Student: A lysine stands at the start of a helix in this site, just past a loop rich in proline. It belongs to our target, a GntR-family transcriptional regulator from Nocardiopsis, or possibly one domain of it.

The target sequence is MTTPLPDGYGPNSRIKEGPEPKYVQLAAILAARIDRGDFPEDTPLPSVAKLQTAYGVSRGTAQRAVSVLAEHGRVRVSNGKGAWPVHT

The starting design, a 79-residue minibinder, is SEAEYYRRLFRRYFRRFVRRLRRRFRRISGRVVERIAERAIDRLIREIIRDNYPPTERDMAYVIDWAVDIAEEVAKEIL

Backbone model:
Amino acid sequence: MTTPLPDGYGPNSRIKEGPEPKYVQLAAILAARIDRGDFPEDTPLPSVAKLQTAYGVSRGTAQRAVSVLAEHGRVRVSNGKGAWPVHT
Amino acid sequence: SEAEYYRRLFRRYFRRFVRRLRRRFRRISGRVVERIAERAIDRLIREIIRDNYPPTERDMAYVIDWAVDIAEEVAKEIL
Repeated sequence: MTTPLPDGYGPNSRIKEGPEPKYVQLAAILAARIDRGDFPEDTPLPSVAKLQTAYGVSRGTAQRAVSVLAEHGRVRVSNGKGAWPVHT
Repeated sequence: SEAEYYRRLFRRYFRRFVRRLRRRFRRISGRVVERIAERAIDRLIREIIRDNYPPTERDMAYVIDWAVDIAEEVAKEIL
């Protein structure tokens, strides 16, 4: 079973302290950014390193967020190359 | 404590983790690799707690990959 993405996160949301795992929050924010069109045709998501800095999370958390997006069919991951939104 | 819980959990995977690190650090002595591994696990636990990451057995392959990434950073600091 795939971890459901929570509602209530928009493309400008910040990561919040609290009981919700930060990787779940980040996945929801990035999904909202994909929906807003932040990553147009052939534009990859920011690298894991850039996600760490931008959102103040560990590398492992940033990587997990991208994995969750891939599990939901929202990105396509190319080994070592990056993650690209899946346009529907 | 939460840290003690995670240390007990990760003890089951420590040898597998060290074996994987020895493949990555082929030219480093086993004693040094184990020191890197222990420091990496300590940092991993701090990051898991800070990020509220749930401690599920389903994610252990991913958590081990995360630990390997930390070990690479630890190695750069030691070497």

How does the binder meet that lysine?

Tutor: The lysine is the target's K22, and it faces the end of the binder's second helix. The loop that follows lies along the target's P19, P21 and Y23, and the third helix meets the target helix carrying G60 and R64. Every structure and outcome here comes from computation, so each is plausible but untested by experiment.

Student: Taking that design as the baseline, what does D51F+W66Q+D69Y do to the binder?

Tutor: It is predicted to bind far more weakly, with no reliable placement on the target. In the baseline, D51 hydrogen-bonds to the target's S58 and T61 and pairs backbones with K22. W66 rests on the target's G60, while D69 only grazes R59 and Q63. Phenylalanine cannot make aspartate's side-chain hydrogen bonds, and glutamine lacks tryptophan's broad face. Either loss could matter, but the swaps come together.

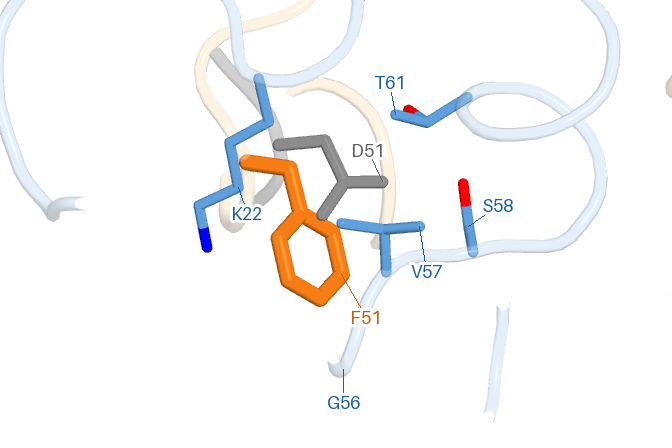
D51F is overlaid on the baseline pose, with the old side chain gray, the new one orange, and target residues including K22, S58 and T61 blue. Here and below, any dashes link polar atoms that lie close in one sampled model; the discussion ignores those that don't recur across predictions.

Student: What about Y53P+P54R+Y62H?

Tutor: The predicted effect is strongly negative, and no convincing complex forms. The binder's loop normally lays Y53 against the target's Y23 and R64, and P54 against P21 and Y23. From the third helix, Y62 hydrogen-bonds to the backbone of the target's G60 and R64. The variant removes the loop's aromatic ring, moves its rigid proline and shortens the side chain at 62, so several explanations are possible.

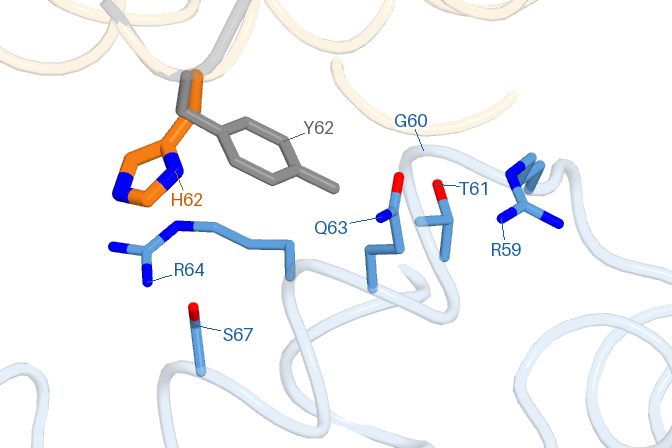
Y62H is overlaid on the baseline pose near the target's G60, Q63 and R64.

Student: And D65N, in the third helix?

Tutor: That is predicted to strengthen binding, and it becomes the baseline. Neither the aspartate nor the asparagine keeps steady contact with the target. The swap removes a negative charge while preserving shape, but the contacts do not explain the gain.

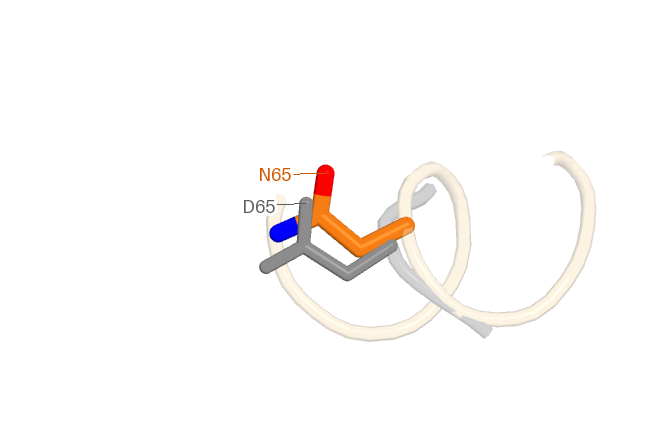
D65N is shown, with no target residue close enough to draw.

Student: How does Y53F fare in the loop?

Tutor: It is predicted to bind more weakly, so the baseline stays. The ring still lies against the target's Y23 and R64, but without the hydroxyl its hydrogen bond to R64 disappears. Next door, the binder's P54 loses contact with P21 and Y23, although Y62 gains contact with the target's G60. The lost bond and the looser loop may both contribute in this setting.

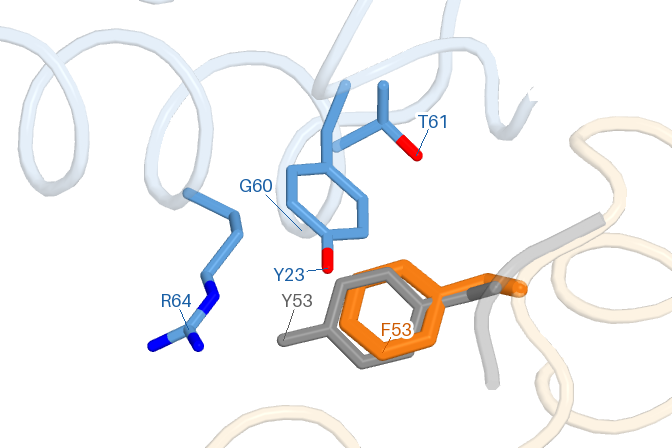
Y53F is shown with the target's Y23, G60, T61 and R64.

Student: What happens with V33I, in the second helix?

Tutor: Predicted binding is essentially unchanged, and valine stays. Both are branched hydrophobic residues, and neither has lasting contact with the target, so the extra carbon seems to matter little.

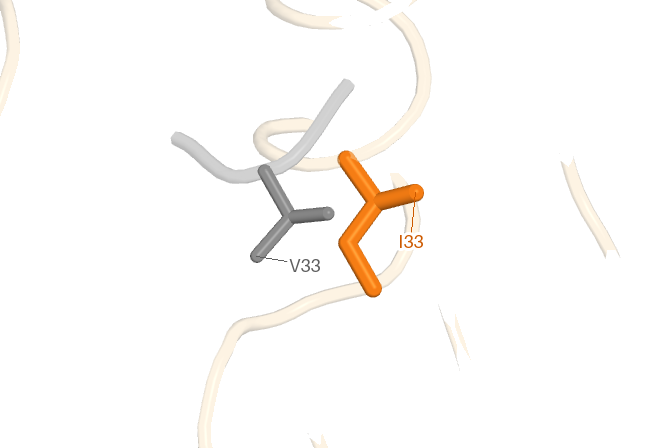
V33I is shown, with no target residue near enough to appear.

Student: And A3R, in the first helix?

Tutor: This variant is predicted to bind more tightly and is carried forward. Position 3 has no steady target contact before or after. Elsewhere, the binder's P54 loses its contact with the target's Y23, and Y62 loses its contact with Q63. Arginine adds positive charge, but nothing at the interface accounts for the improvement.

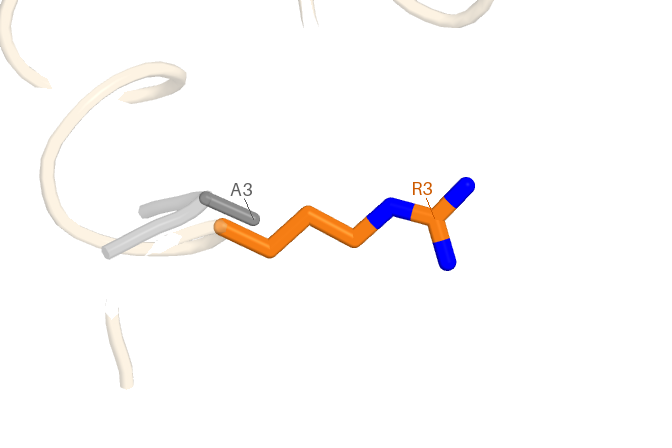
A3R is shown without target residues, as none is close enough.

Student: What does P55A do to the loop?

Tutor: The predicted effect is positive, so A55 joins R3 and N65 in the baseline. Neither residue at 55 holds a contact with the target, but the neighboring P54 regains its packing against the target's Y23. Proline restricts the backbone, and replacing the second of two consecutive prolines may let the first settle better.

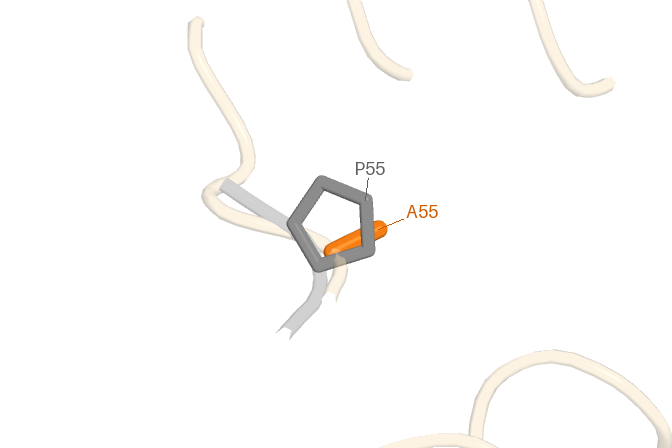
P55A is shown, with no target residue within drawing distance.

Student: What about N52L, in the same loop?

Tutor: That is predicted to weaken binding greatly, and it is dropped. N52 packs against the target's P19 and hydrogen-bonds to the backbone of G18. Leucine is similar in size and keeps the packing, but the hydrogen bond goes. A new salt bridge between the binder's D51 and the target's K22 does not make up the difference. This suggests that the exposed backbone of the target's loop needs a polar partner.

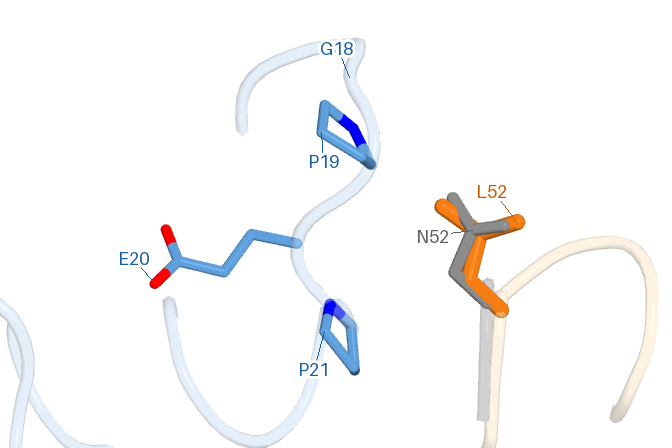
N52L is shown beside the target's G18, P19, E20 and P21.

Student: How does D51F+N52G+Y62H come out?

Tutor: It is predicted to bind much more weakly, and its position on the target is uncertain. Phenylalanine puts a bulky ring where D51 bonds to the target's S58 and T61. Glycine removes the side chain that N52 offers to G18 and P19, and histidine may not reach the target backbone as Y62 does. With all these disturbed, no single swap can be blamed.

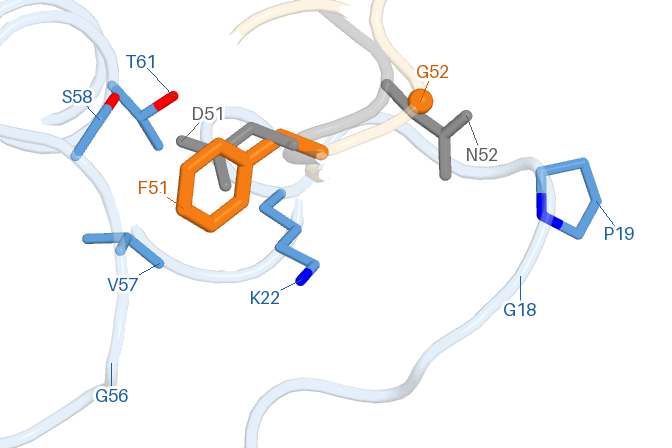
D51F and N52G are overlaid on the baseline pose near the target's G18, P19, K22, S58 and T61.

Student: And E47M, in the second helix?

Tutor: The predicted effect is strongly negative, leaving no dependable pose. E47 simply lies against the target's S58, so the size of the loss is surprising. Methionine has similar length but no charge. Perhaps the carboxylate suits this polar surface, though the modelled contact does not establish that.

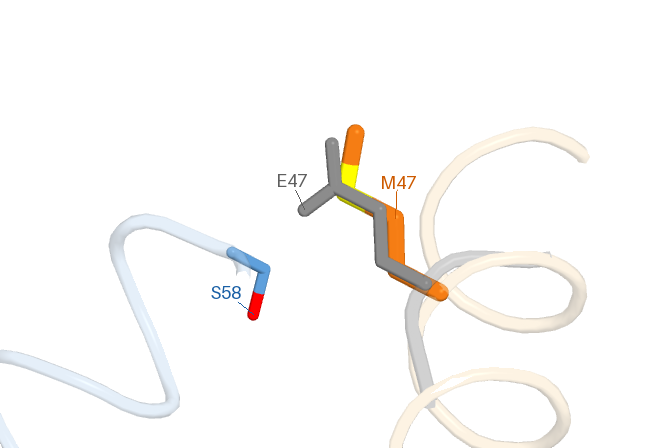
E47M is shown next to the target's S58.

Student: What comes of R50N+D51I+N52D?

Tutor: It is predicted to weaken binding severely, again without a trustworthy complex. R50 bonds to the target's K22 through its backbone, which asparagine could in principle also do. Isoleucine, however, cannot replace D51's side-chain bonds to S58 and T61, and aspartate lacks the amide hydrogen-bond donor that N52 can offer G18. These are likely causes, though not separated here.

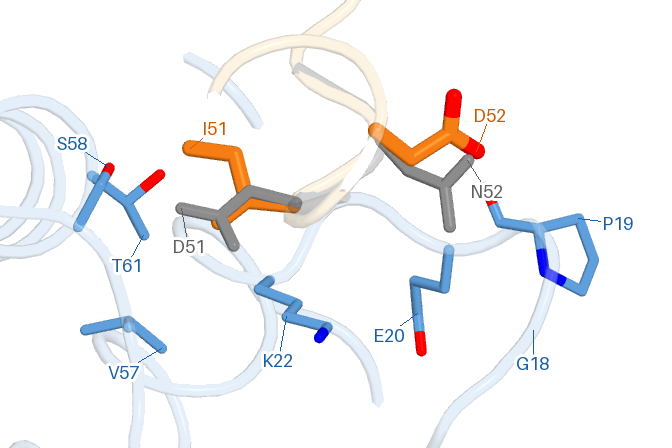
D51I and N52D are overlaid on the baseline pose with target residues including G18, K22, S58 and T61.

Student: What about Y53D+Y62Q+W66S?

Tutor: This variant is predicted to bind far more weakly, and no pose is well supported. The binder's Y53, Y62 and W66 together cover the target's Y23, R64 and G60. Flat rings pack well against an arginine or over a glycine, where the helix backbone is exposed. Smaller polar residues probably leave that surface uncovered, even though aspartate could in principle pair with R64.

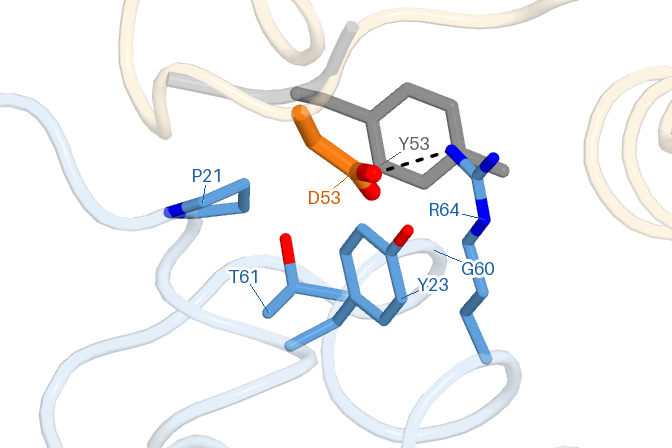
Y53D is shown among the target's P21, Y23, G60, T61 and R64.

Student: And E47S?

Tutor: The predicted effect is heavily negative, so glutamate stays. The short serine hardly reaches the target's S58, and a gained contact between the binder's Y62 and the target's G60 does not compensate. Methionine offers length and serine offers polarity, yet both fare badly. My inference is that this position needs glutamate's reach and charge together, or perhaps just its charge.

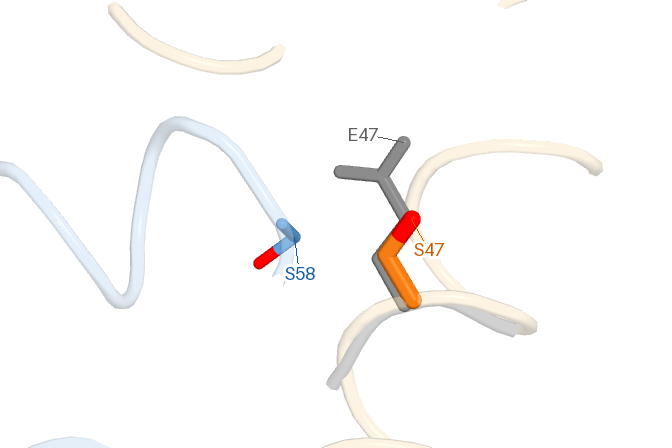
E47S is shown beside the target's S58.

Student: What does R50A+D51S+D59E do?

Tutor: It is predicted to weaken binding sharply, with no credible docking. The binder's D59 has no steady target contact, and R50 bonds to the target's K22 through its backbone, so suspicion falls on D51S. Serine is polar, but shorter and uncharged, and may be unable to engage both S58 and T61. Still, position 51 never changes alone in these variants.

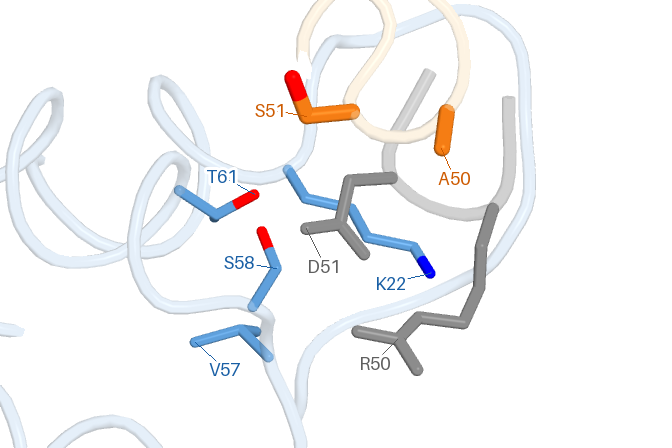
D51S and R50A are shown with the target's K22, V57, S58 and T61.

Student: How about Y62W?

Tutor: That is predicted to bind more weakly, and the baseline keeps tyrosine. Tryptophan spreads over the target's Q63 and S67 as well as R64, but loses tyrosine's hydrogen bonds to the backbone of G60 and R64. Broader packing apparently does not replace a well-placed hydroxyl.

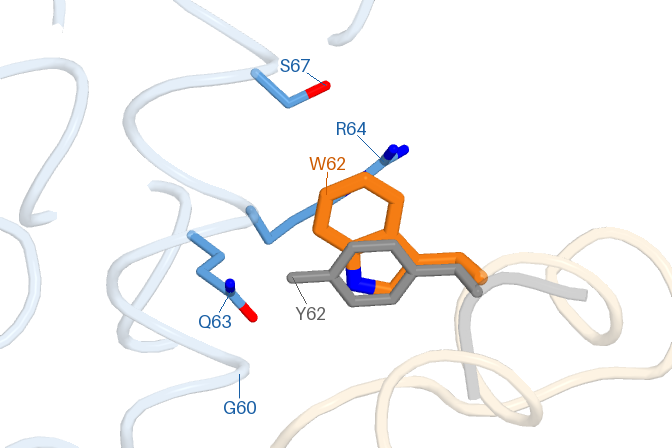
Y62W is shown against the target's G60, Q63, R64 and S67.

Student: And Y53F+D59N+D69G?

Tutor: The combination is predicted to bind more tightly, and it becomes the baseline. F53 keeps the packing against the target's Y23 and R64. By this stage Y53 no longer hydrogen-bonds to R64, which may be why its hydroxyl can go, despite the earlier setback with Y53F alone. The binder's position 59 has no steady contact either way, while G69 gives up D69's salt bridge to the target's R59 and only brushes it. The contacts do not explain the gain, and no one swap can take the credit.

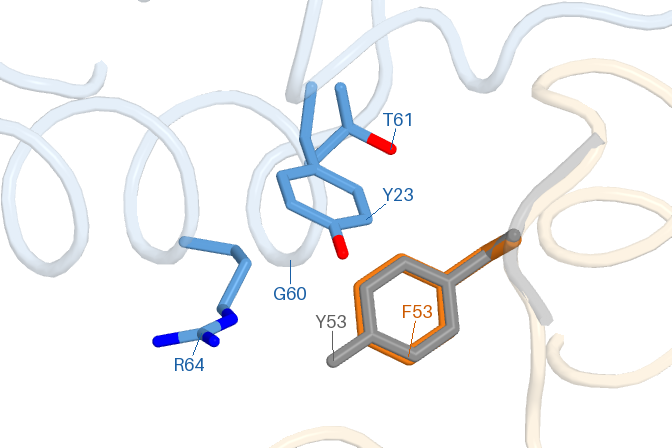
Y53F is shown near the target's Y23, G60, T61 and R64.

Student: Which design is best overall?

Tutor: That one, which carries A3R+Y53F+P55A+D59N+D65N+D69G. It is predicted to bind far more tightly than the starting design, with a confidently modelled interface.

Its sequence is SEREYYRRLFRRYFRRFVRRLRRRFRRISGRVVERIAERAIDRLIREIIRDNFPATERNMAYVINWAVGIAEEVAKEIL

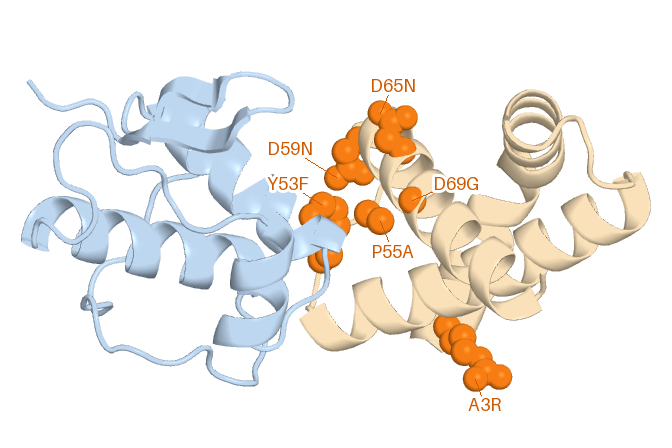
The whole final complex is shown with the target pale blue, the binder pale orange, and side chains that differ from the start as orange spheres.

Student: So what does this target want from a binder?

Tutor: The predictions favor a polar core of contacts. That means glutamate at 47 against the target's S58, aspartate at 51 bonding to S58 and T61, asparagine at 52 reaching the backbone of G18, and the backbone at 50 and 51 meeting K22. Beside these, they favor rings: an aromatic at 53 on the target's Y23 and R64, proline at 54 on P21 and Y23, tyrosine at 62 for its bonds to the target backbone, and tryptophan at 66 over G60. The evidence is most direct for 47, 52 and 62, since 50, 51, 54 and 66 change only in combinations.

The predicted gains come mostly from the margins, with alanine at 55 and less negative charge outside the core, for reasons that remain uncertain. The predictions argue against hydrophobic replacements at 47, 51 or 52, a short side chain at 47, tryptophan at 62, and trading the aromatic cluster for small polar residues.